Side-chain edits at the interface between a minibinder and SpsD

The surface covered by the binder on the N-acetyltransferase domain of SpsD, a spore coat polysaccharide biosynthesis protein of Bacillus subtilis, combines strands open to backbone pairing, hydrophobic patches between helices, and a cluster of basic side chains. The 69-residue minibinder lays its own strands along the target's, rests helices on the patches, and runs a long acidic loop past the basic cluster. Nothing here is measured: structures and outcomes alike are computational predictions.

Target sequence: FELGPPEPGDTEAICELARDSFTKSRYFQDPHLSRDAANEIFQEWTRNNLNGRAAVNIVAKHNGEVIGYLQGLSRDDECILDLMAVKPGFEGKRIAFHLLANLIEQPETQKHRTVTAGTQLHNVRAIRLYERMGFTAEQSYYYYHIWPGKEAK

Starting binder: SATIVKLPRFVILKFNKDDVIKANGRSIEEFFEEILKELDDDDDDDDDFRLPDNPSSEEGDKLFRRYQS

Computed backbone of the complex, before any changes:
Amino acid sequence: FELGPPEPGDTEAICELARDSFTKSRYFQDPHLSRDAANEIFQEWTRNNLNGRAAVNIVAKHNGEVIGYLQGLSRDDECILDLMAVKPGFEGKRIAFHLLANLIEQPETQKHRTVTAGTQLHNVRAIRLYERMGFTAEQSYYYYHIWPGKEAK
Amino acid sequence: SATIVKLPRFVILKFNKDDVIKANGRSIEEFFEEILKELDDDDDDDDDFRLPDNPSSEEGDKLFRRYQS
Repeated sequence: FELGPPEPGDTEAICELARDSFTKSRYFQDPHLSRDAANEIFQEWTRNNLNGRAAVNIVAKHNGEVIGYLQGLSRDDECILDLMAVKPGFEGKRIAFHLLANLIEQPETQKHRTVTAGTQLHNVRAIRLYERMGFTAEQSYYYYHIWPGKEAK
Repeated sequence: SATIVKLPRFVILKFNKDDVIKANGRSIEEFFEEILKELDDDDDDDDDFRLPDNPSSEEGDKLFRRYQS
């Protein structure tokens, strides 16, 4: 496979990959949010990143097919790993490792001292890879979603 | 009253370039080359990234609000 910036024709393939790539996230884990809504959230989130929100977009391709991607944000004092996914069926090729390494080694990322990533605590595979690559777990917290239409008062 | 949903615990991880160089005594590139070799010599449990997640971001929260009311 090869890594490179997104091409204009990649947008729909990247967004389609995003729809079901983050099922351990809180948007898929909240029982009051439909699966369709979660699919749309990640698709639109990924599209907004491609349209200028993300400072770094990296695409992995195999024979011209999009098989993974990574989107990084540049914020004041850090680079934020916003979204990263690998297409089902392309495990065992170290695609996530290479996406992360490419992000960290880029000149744009090198101007920040810190790259920040996060995941659900139960995503053991992601955490193991991050720690192997030199990331250190620094804090954790719970998220709460509030659904006002179900208020008692 | 609002329904409150408690979601699974989220962890933040940070990569600090200077700390990694200091701890390993080599460049980031050399460090990653060594890690890749270790991954190739190990099992492939790190290759199942179908379900990566990231820090909660303002973008996700903005889009979520469409469905919150």

Each mutant is made from the running best and compared with it, and its edits are carried forward only if the prediction improves. Edits and bare position numbers refer to the binder, while residues with three-letter names belong to the target unless marked as the binder's.

The first mutant carries F49W, D53F and G60V. The original phenylalanine lies against Met84, Ala96, Ala126 and Leu129, while the aspartate and glycine only graze the target. Predicted affinity stays about level. Tryptophan keeps the same neighbours, the new phenylalanine settles on the strands around Leu81 and Ala117, and valine reaches Tyr27 and Trp45. Losses elsewhere, including a salt bridge to Arg75, may offset the added packing.

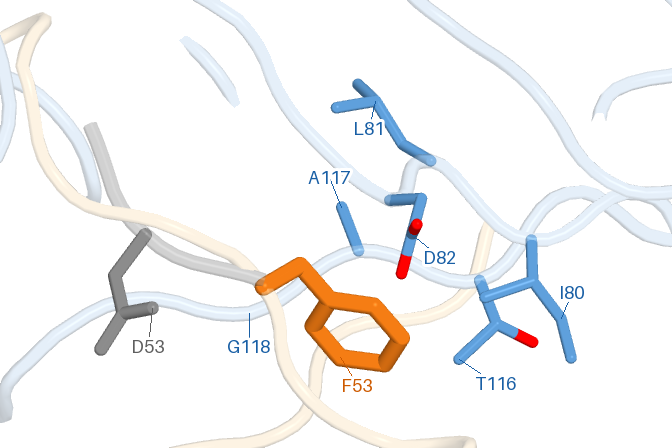
D53F near target Ile80, Leu81, Asp82 and Ala117, with the old binder laid onto the new pose, the old side chain gray, the new one orange and target residues blue. The close-ups each come from a single predicted structure, whose polar contacts are dashed; only those that persist from model to model count as bonds in the text.

S1G, L7M and L51A replace a serine touching Glu151, a leucine lying among Arg26, Gln29, Asp30 and Tyr143 to His145, and a leucine on Lys24. This mutant is predicted to bind about as well as the start. Glycine makes a backbone hydrogen bond with Gly149, methionine occupies much the same site without Gln29 and Tyr144, and alanine shifts to Ser21 and Phe22, apparently an even exchange.

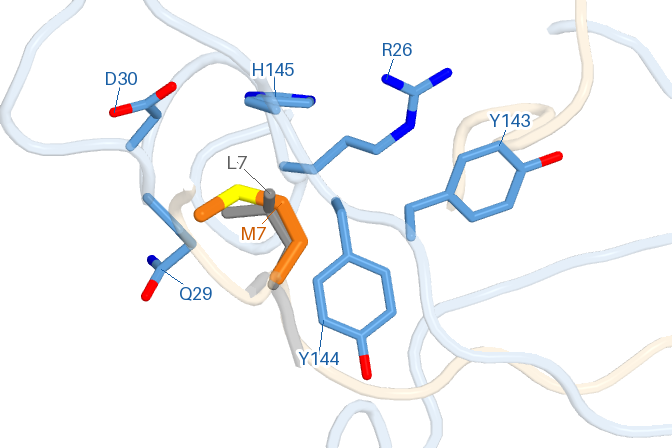
L7M among target Arg26, Asp30, Tyr143 and His145.

In the mutant with K14R, F31H and S69Q, the old lysine pairs with Glu78, the phenylalanine covers Met133 and Gly134, and the serine has no lasting partner. The modelled interface is essentially no better or worse. Arginine trades the Glu78 salt bridge for one with Glu138, histidine hydrogen bonds to the Met133 backbone, and glutamine stays free. One interaction seems simply to replace another.

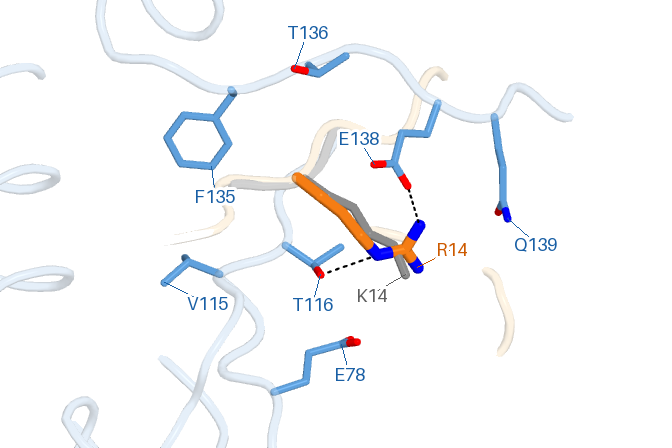
K14R beside target Glu78, Thr116, Thr136 and Glu138.

K17R, L51N and P52Q alter a lysine bonded to the backbones of Gln110 and Arg113, the leucine on Lys24, and a proline that just brushes Phe22. Predicted affinity rises, and this mutant becomes the running best. Arginine hydrogen bonds to the backbones of Ile104, Thr109 and His112, and asparagine to those of Ser21 and Val86. Glutamine pairs its backbone with Met84 and bonds to Thr119 and Tyr130. Proline has neither a backbone NH nor a polar side chain, so replacing it plausibly helps anchor the loop, although no single edit can be credited.

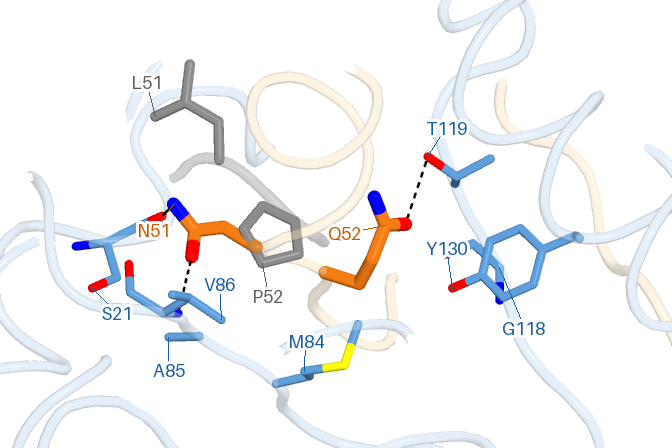
P52Q and L51N with target Ser21, Met84, Val86, Thr119 and Tyr130.

R9V, N54I and G60W act on an arginine lying across Leu121, Ser140 and Tyr142, an asparagine hydrogen bonded to Asp82, and a glycine whose backbone bonds to Tyr27. Together they are predicted to impair binding. Valine loses Ser140, isoleucine lets go of Asp82, and tryptophan leans on Tyr27, Ile41 and Trp45 without the backbone bond. The new hydrophobic contact probably fails to repay the lost hydrogen bonds.

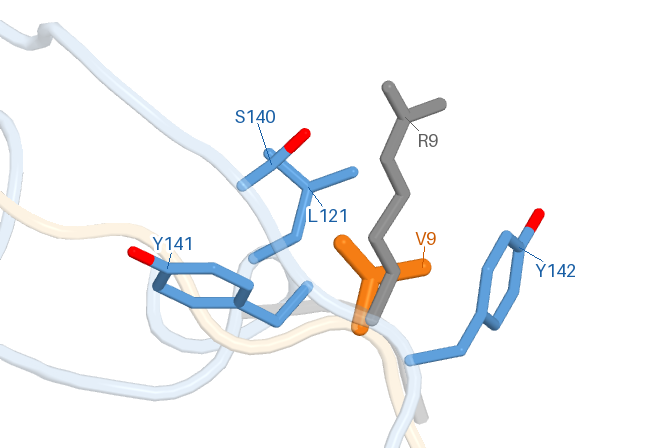
R9V next to target Leu121, Ser140 and Tyr142.

The next mutant combines S1H, R17Q and Y67L. The serine now pairs with Gly149, the arginine holds the backbone around Thr109, and the tyrosine touches Leu33, Ala37 and Ile41 while bonding to Glu40. The modelled interface deteriorates. Histidine preserves the pairing, but glutamine gives up the bonds to Ile104 and His112, and leucine reaches neither Leu33 nor Glu40. Either shortened side chain could be responsible.

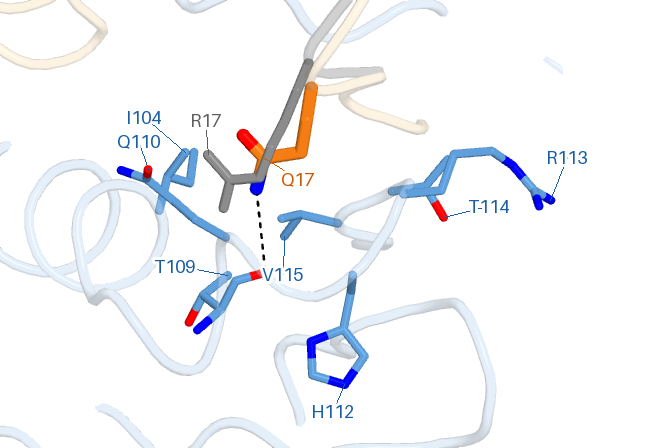
R17Q facing target Ile104, Thr109, His112 and Arg113.

L7H, D40E and Q52L change the leucine beside His145, an aspartate whose backbone bonds to Arg94, and the glutamine linking Thr119 and Tyr130. Predicted affinity falls. Histidine adds a hydrogen bond to His145, but glutamate hardly meets Arg94. The new leucine retains the Met84 pairing yet cannot make glutamine's side-chain bonds, which suggests that position 52 may contribute more than a free backbone NH.

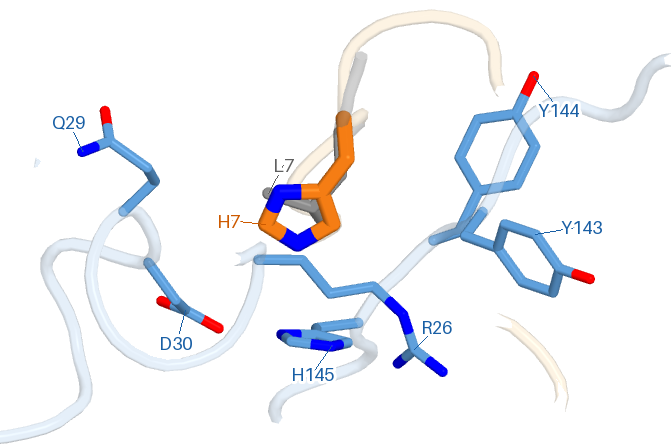
L7H among target Arg26, Asp30, Tyr143 and His145.

S1G, R17K and R66K replace the serine paired with Gly149, the arginine at Thr109, and another arginine at the margin of Glu44. There is little change in predicted affinity. Glycine keeps the pairing, binder Lys17 resumes its starting contacts, and binder Lys66 finds no steady partner. Arginine's extra bonds at position 17 thus seem dispensable, though new contacts from binder Asp45 to Glu91 and Gly92 may compensate.

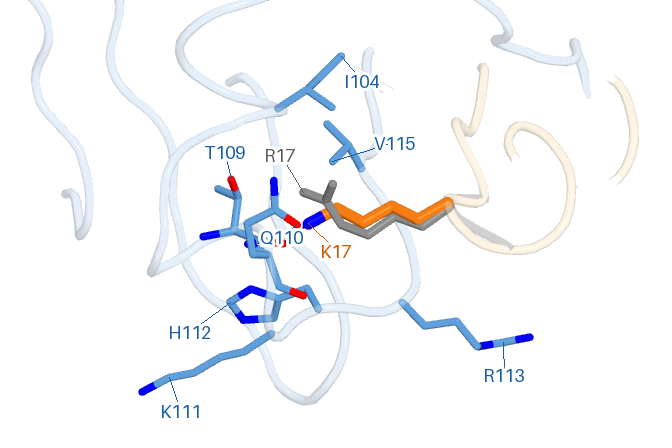
R17K facing target Ile104, Thr109, Gln110 and Arg113.

With N16T, F32R and D61F, the outgoing residues are an asparagine on Thr114, a phenylalanine against Ala101, Ile104, Glu105 and Met133, and an aspartate engaging Arg26 and Tyr27. The mutant is predicted to bind worse. Threonine adds contact with Arg113, arginine pairs with Glu105 but leaves Ile104 and Met133, and the new phenylalanine forfeits the Arg26 salt bridge. Placing a charge on a largely hydrophobic patch and removing a well-matched one are both plausible costs.

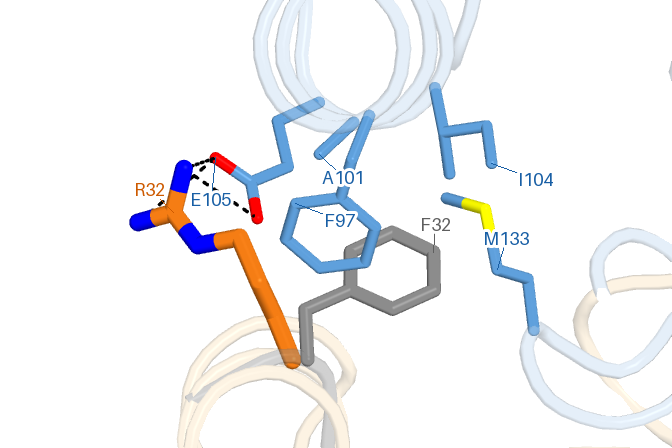
F32R over target Phe97, Ala101, Ile104, Glu105 and Met133.

T3Y, I4S and F64Q affect a threonine near His32, Trp147 and Lys150, an isoleucine on Tyr144, and a phenylalanine surrounded by Tyr27, Leu33, His145 and Trp147. These edits are predicted to impair binding. Tyrosine spreads over the target's C-terminal tail, while serine and glutamine keep their predecessors' partners. The contacts explain little here, though polar side chains may suit these aromatic surfaces poorly.

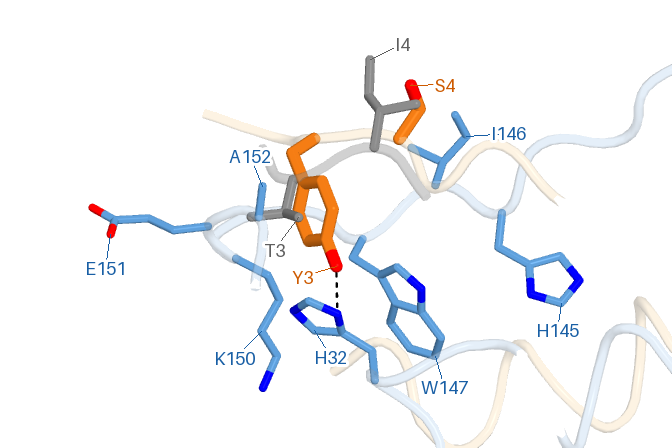
T3Y and I4S along target His32, His145, Trp147 and Lys150.

A2N, L7M and S56Q replace an alanine skimming Ile146 to Lys150, the leucine between Arg26 and His145, and a serine hydrogen bonded to Tyr143. The modelled interface improves, and all three edits pass into the running best. Asparagine rests on Ile146 and Pro148 and bonds to the Gly149 backbone, methionine again sheds Gln29 and Tyr144, and glutamine loses the Tyr143 bond. A firmer hold on the target's tail is a plausible reason, but the edits are not tested apart.

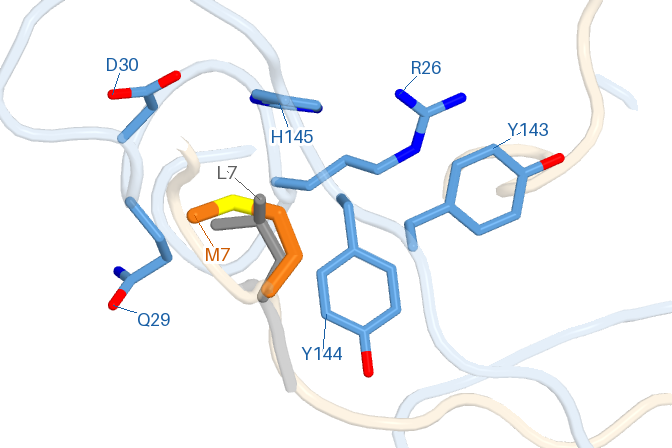
L7M with target Arg26, Gln29, Asp30, Tyr144 and His145.

D43E, S57N and R66N involve an aspartate paired with Arg132, a serine on Trp45, and an arginine that now pairs with Glu44. Predicted affinity falls. Binder Asn57 still touches Trp45, but the other two new residues disengage. The lost salt bridges are a likely cause, and retaining the charge at position 43 does not preserve its pairing.

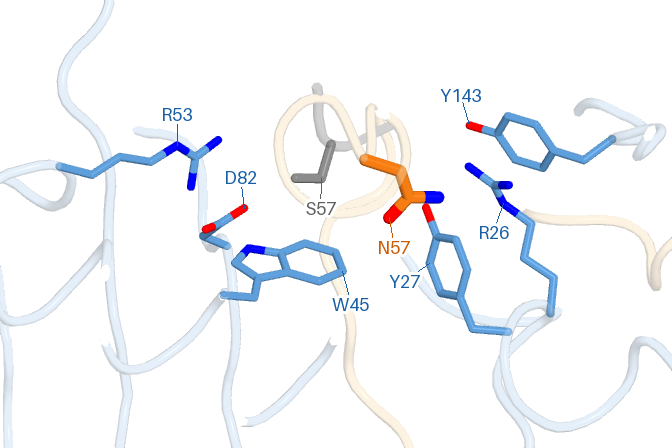
S57N near target Trp45, Arg53 and Asp82.

Another mutant brings together D48L, P55W and R66H. The aspartate engages Lys24 and Asn123, the proline sits on Gly118 with its backbone bonded to Arg26, and the arginine pairs with Glu44. It is predicted to bind worse than the running best. All those interactions lapse or fade, and tryptophan turns to Tyr141 and Tyr143. Broken salt bridges and a less rigid loop could both contribute.

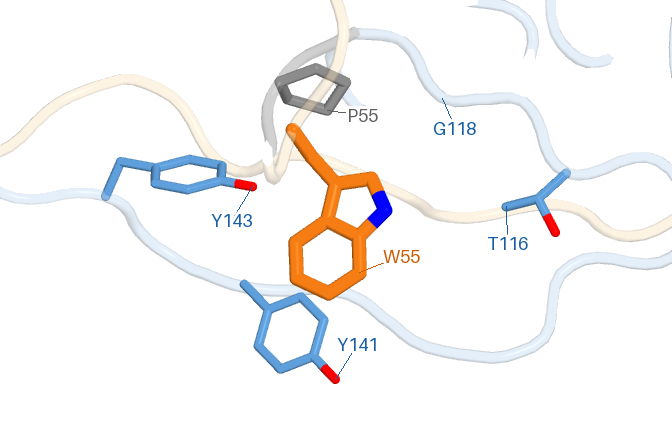
P55W near target Gly118, Tyr141 and Tyr143.

N2F, L39Q and F64Q exchange the asparagine bonded to Gly149, a leucine on Arg94, Phe97 and Leu129, and the phenylalanine beside Tyr27 and Trp147. The modelled interface deteriorates sharply. The new phenylalanine loses the Gly149 bond, binder Gln39 keeps only its backbone bond to Arg94, and binder Gln64 stays in place and bonds to His145. Making two hydrophobic anchors polar while loosening the tail may account for the size of the drop.

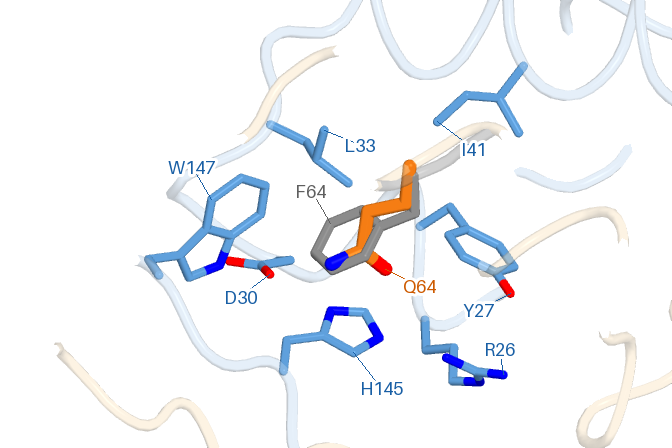
F64Q among target Tyr27, Leu33, His145 and Trp147.

F10Y, E29A and F32L change a phenylalanine on Tyr141 and Tyr143, a glutamate close to the similarly charged Glu105, and the phenylalanine over Ile104 and Met133. Predicted affinity holds roughly steady. Tyrosine bonds to the Arg26 backbone, alanine removes the charge repulsion, and leucine keeps the ring's partners. The contacts do not explain why these apparent gains bring no benefit, but an aliphatic residue seems acceptable at position 32.

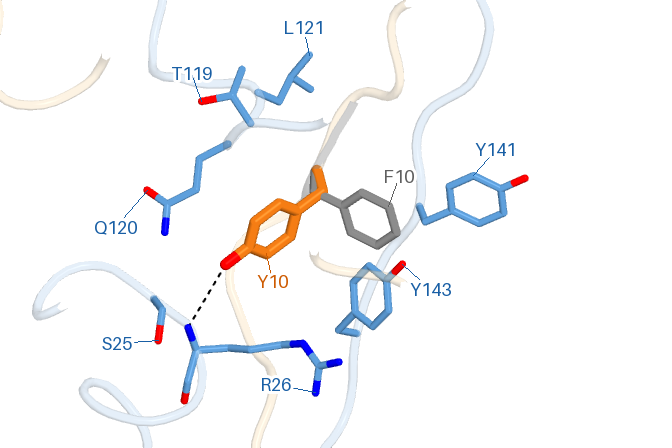
F10Y beside target Arg26, Thr119, Gln120 and Tyr143.

M7L, F10Y and F64L replace the methionine by His145, the phenylalanine on Tyr141 and Tyr143, and the phenylalanine by Trp147. The result is predicted to bind much like the running best. Binder Leu7 regains Gln29 and Tyr144, tyrosine bonds to Arg26 and Gln120, and binder Leu64 meets the same pocket residues. Set beside the glutamine mutants, this suggests that position 64 needs hydrophobicity more than a ring.

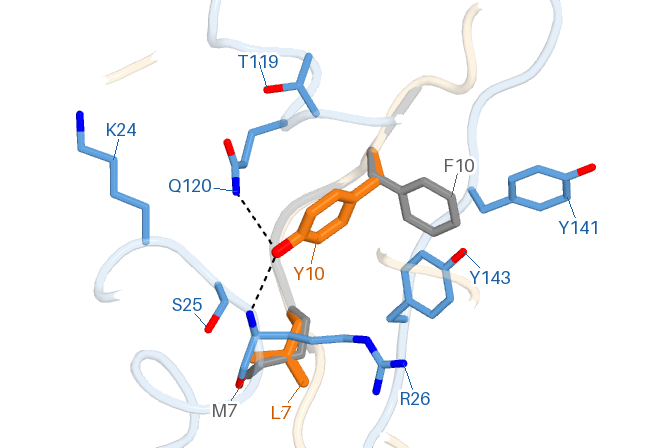
F10Y and M7L with target Arg26, Gln120, Tyr141 and Tyr143.

I35H, D48L and Q52S remove an isoleucine on Phe97, the aspartate paired with Lys24, and the glutamine bonded to Thr119 and Tyr130. Predicted affinity falls steeply. Histidine keeps Phe97 and adds Arg132, while leucine abandons the salt bridge and lies on Arg125. Serine bonds to Gly118 and Tyr130 but loses Thr119 and the packing against Met84. A poorly anchored loop is a likely reason, perhaps compounded by a more polar residue on Phe97.

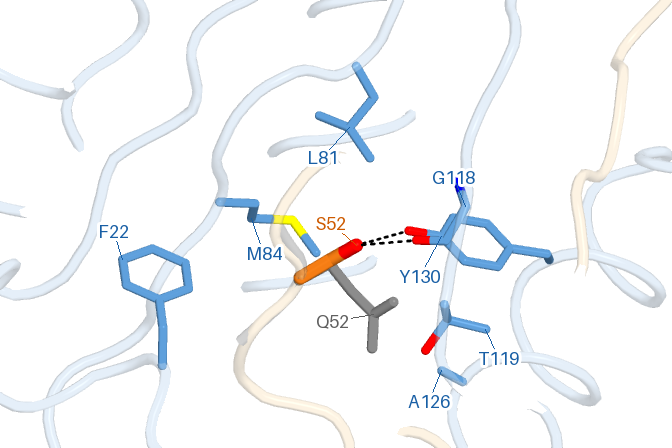
Q52S among target Met84, Gly118, Thr119 and Tyr130.

F10M, N54V and P55I substitute for the phenylalanine on Tyr141 and Tyr143, the asparagine holding Asp82, and the proline at Arg26 and Gly118. The combination is predicted to impair binding. Methionine keeps the strand pairing and lies along Gly118 to Gln120, but valine and isoleucine scarcely reach the target. Their branched side chains may disfavor the loop shape that meets Asp82.

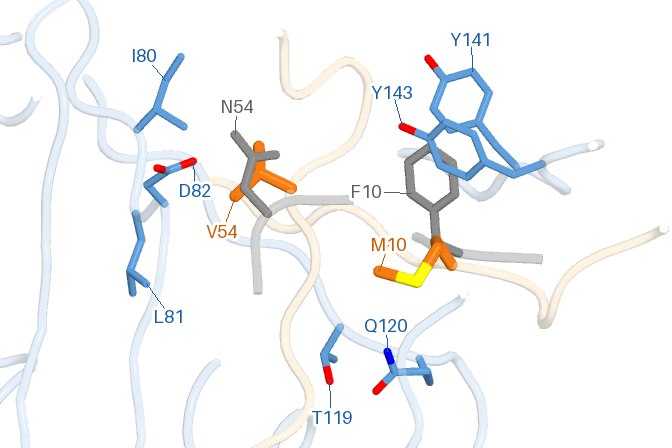
F10M and N54V with target Asp82, Thr119, Tyr141 and Tyr143.

I4S, F15H and I35G alter the isoleucine on Tyr144, a phenylalanine set among Ile104, Val115 and Met133 to Phe135, and the isoleucine on Phe97. This mutant is predicted to bind worse. Serine and glycine make only glancing contact, and histidine bonds to the Met133 backbone but no longer packs against Val115 or Met133. Reduced hydrophobic burial is the probable cost, and binder Arg17 also slips from Ile104 and Thr109.

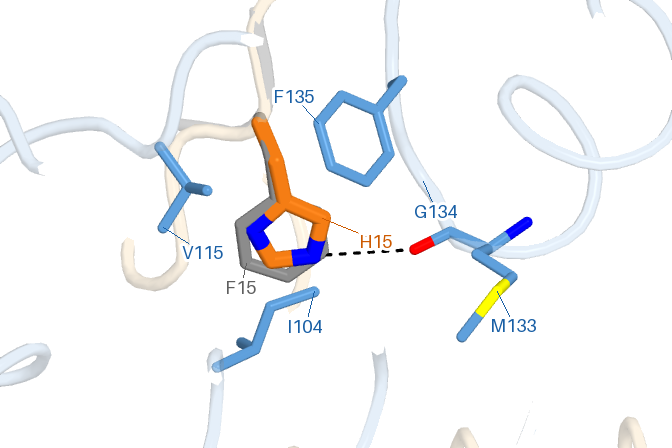
F15H among target Ile104, Val115, Met133 and Phe135.

The best design overall carries K17R, L51N and P52Q together with A2N, L7M and S56Q. It is predicted to bind far better than the start, and its interface is modelled with confidence.

Final binder: SNTIVKMPRFVILKFNRDDVIKANGRSIEEFFEEILKELDDDDDDDDDFRNQDNPQSEEGDKLFRRYQS

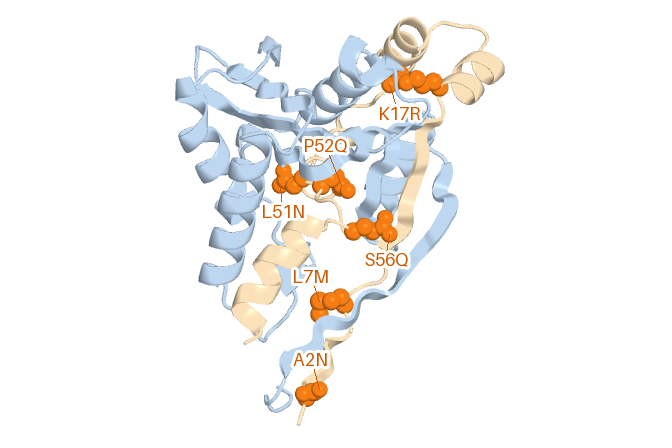
The whole final complex, with the target pale blue, the binder pale orange and the side chains that differ from the start as orange spheres.

The predictions favor a binder that pairs its backbone with the target's strands through positions 3 to 15 and covers the nonpolar patches with hydrophobic side chains. These include position 4 on Tyr144, positions 15 and 32 around Ile104 and Met133, positions 35 and 39 on Phe97, and position 64 beside Tyr27 and Trp147. Leucine appears able to replace phenylalanine at 32 and 64, and either leucine or methionine serves at 7.

Elsewhere they favor polar side chains that reach specific partners: glutamine at 52 for Thr119 and Tyr130, asparagine at 54 for Asp82, asparagines at 2 and 51 for exposed target backbone, and arginine or lysine at 17. Aspartates at 43, 48 and 61 complement Arg132, Lys24 and Arg26, as arginine at 66 complements Glu44. Because the edits come in groups, each of these preferences is an inference. Taken together, the predictions argue against polar or very small residues at the hydrophobic anchors, and against trading the loop's hydrogen bonds and salt bridges for hydrophobic bulk.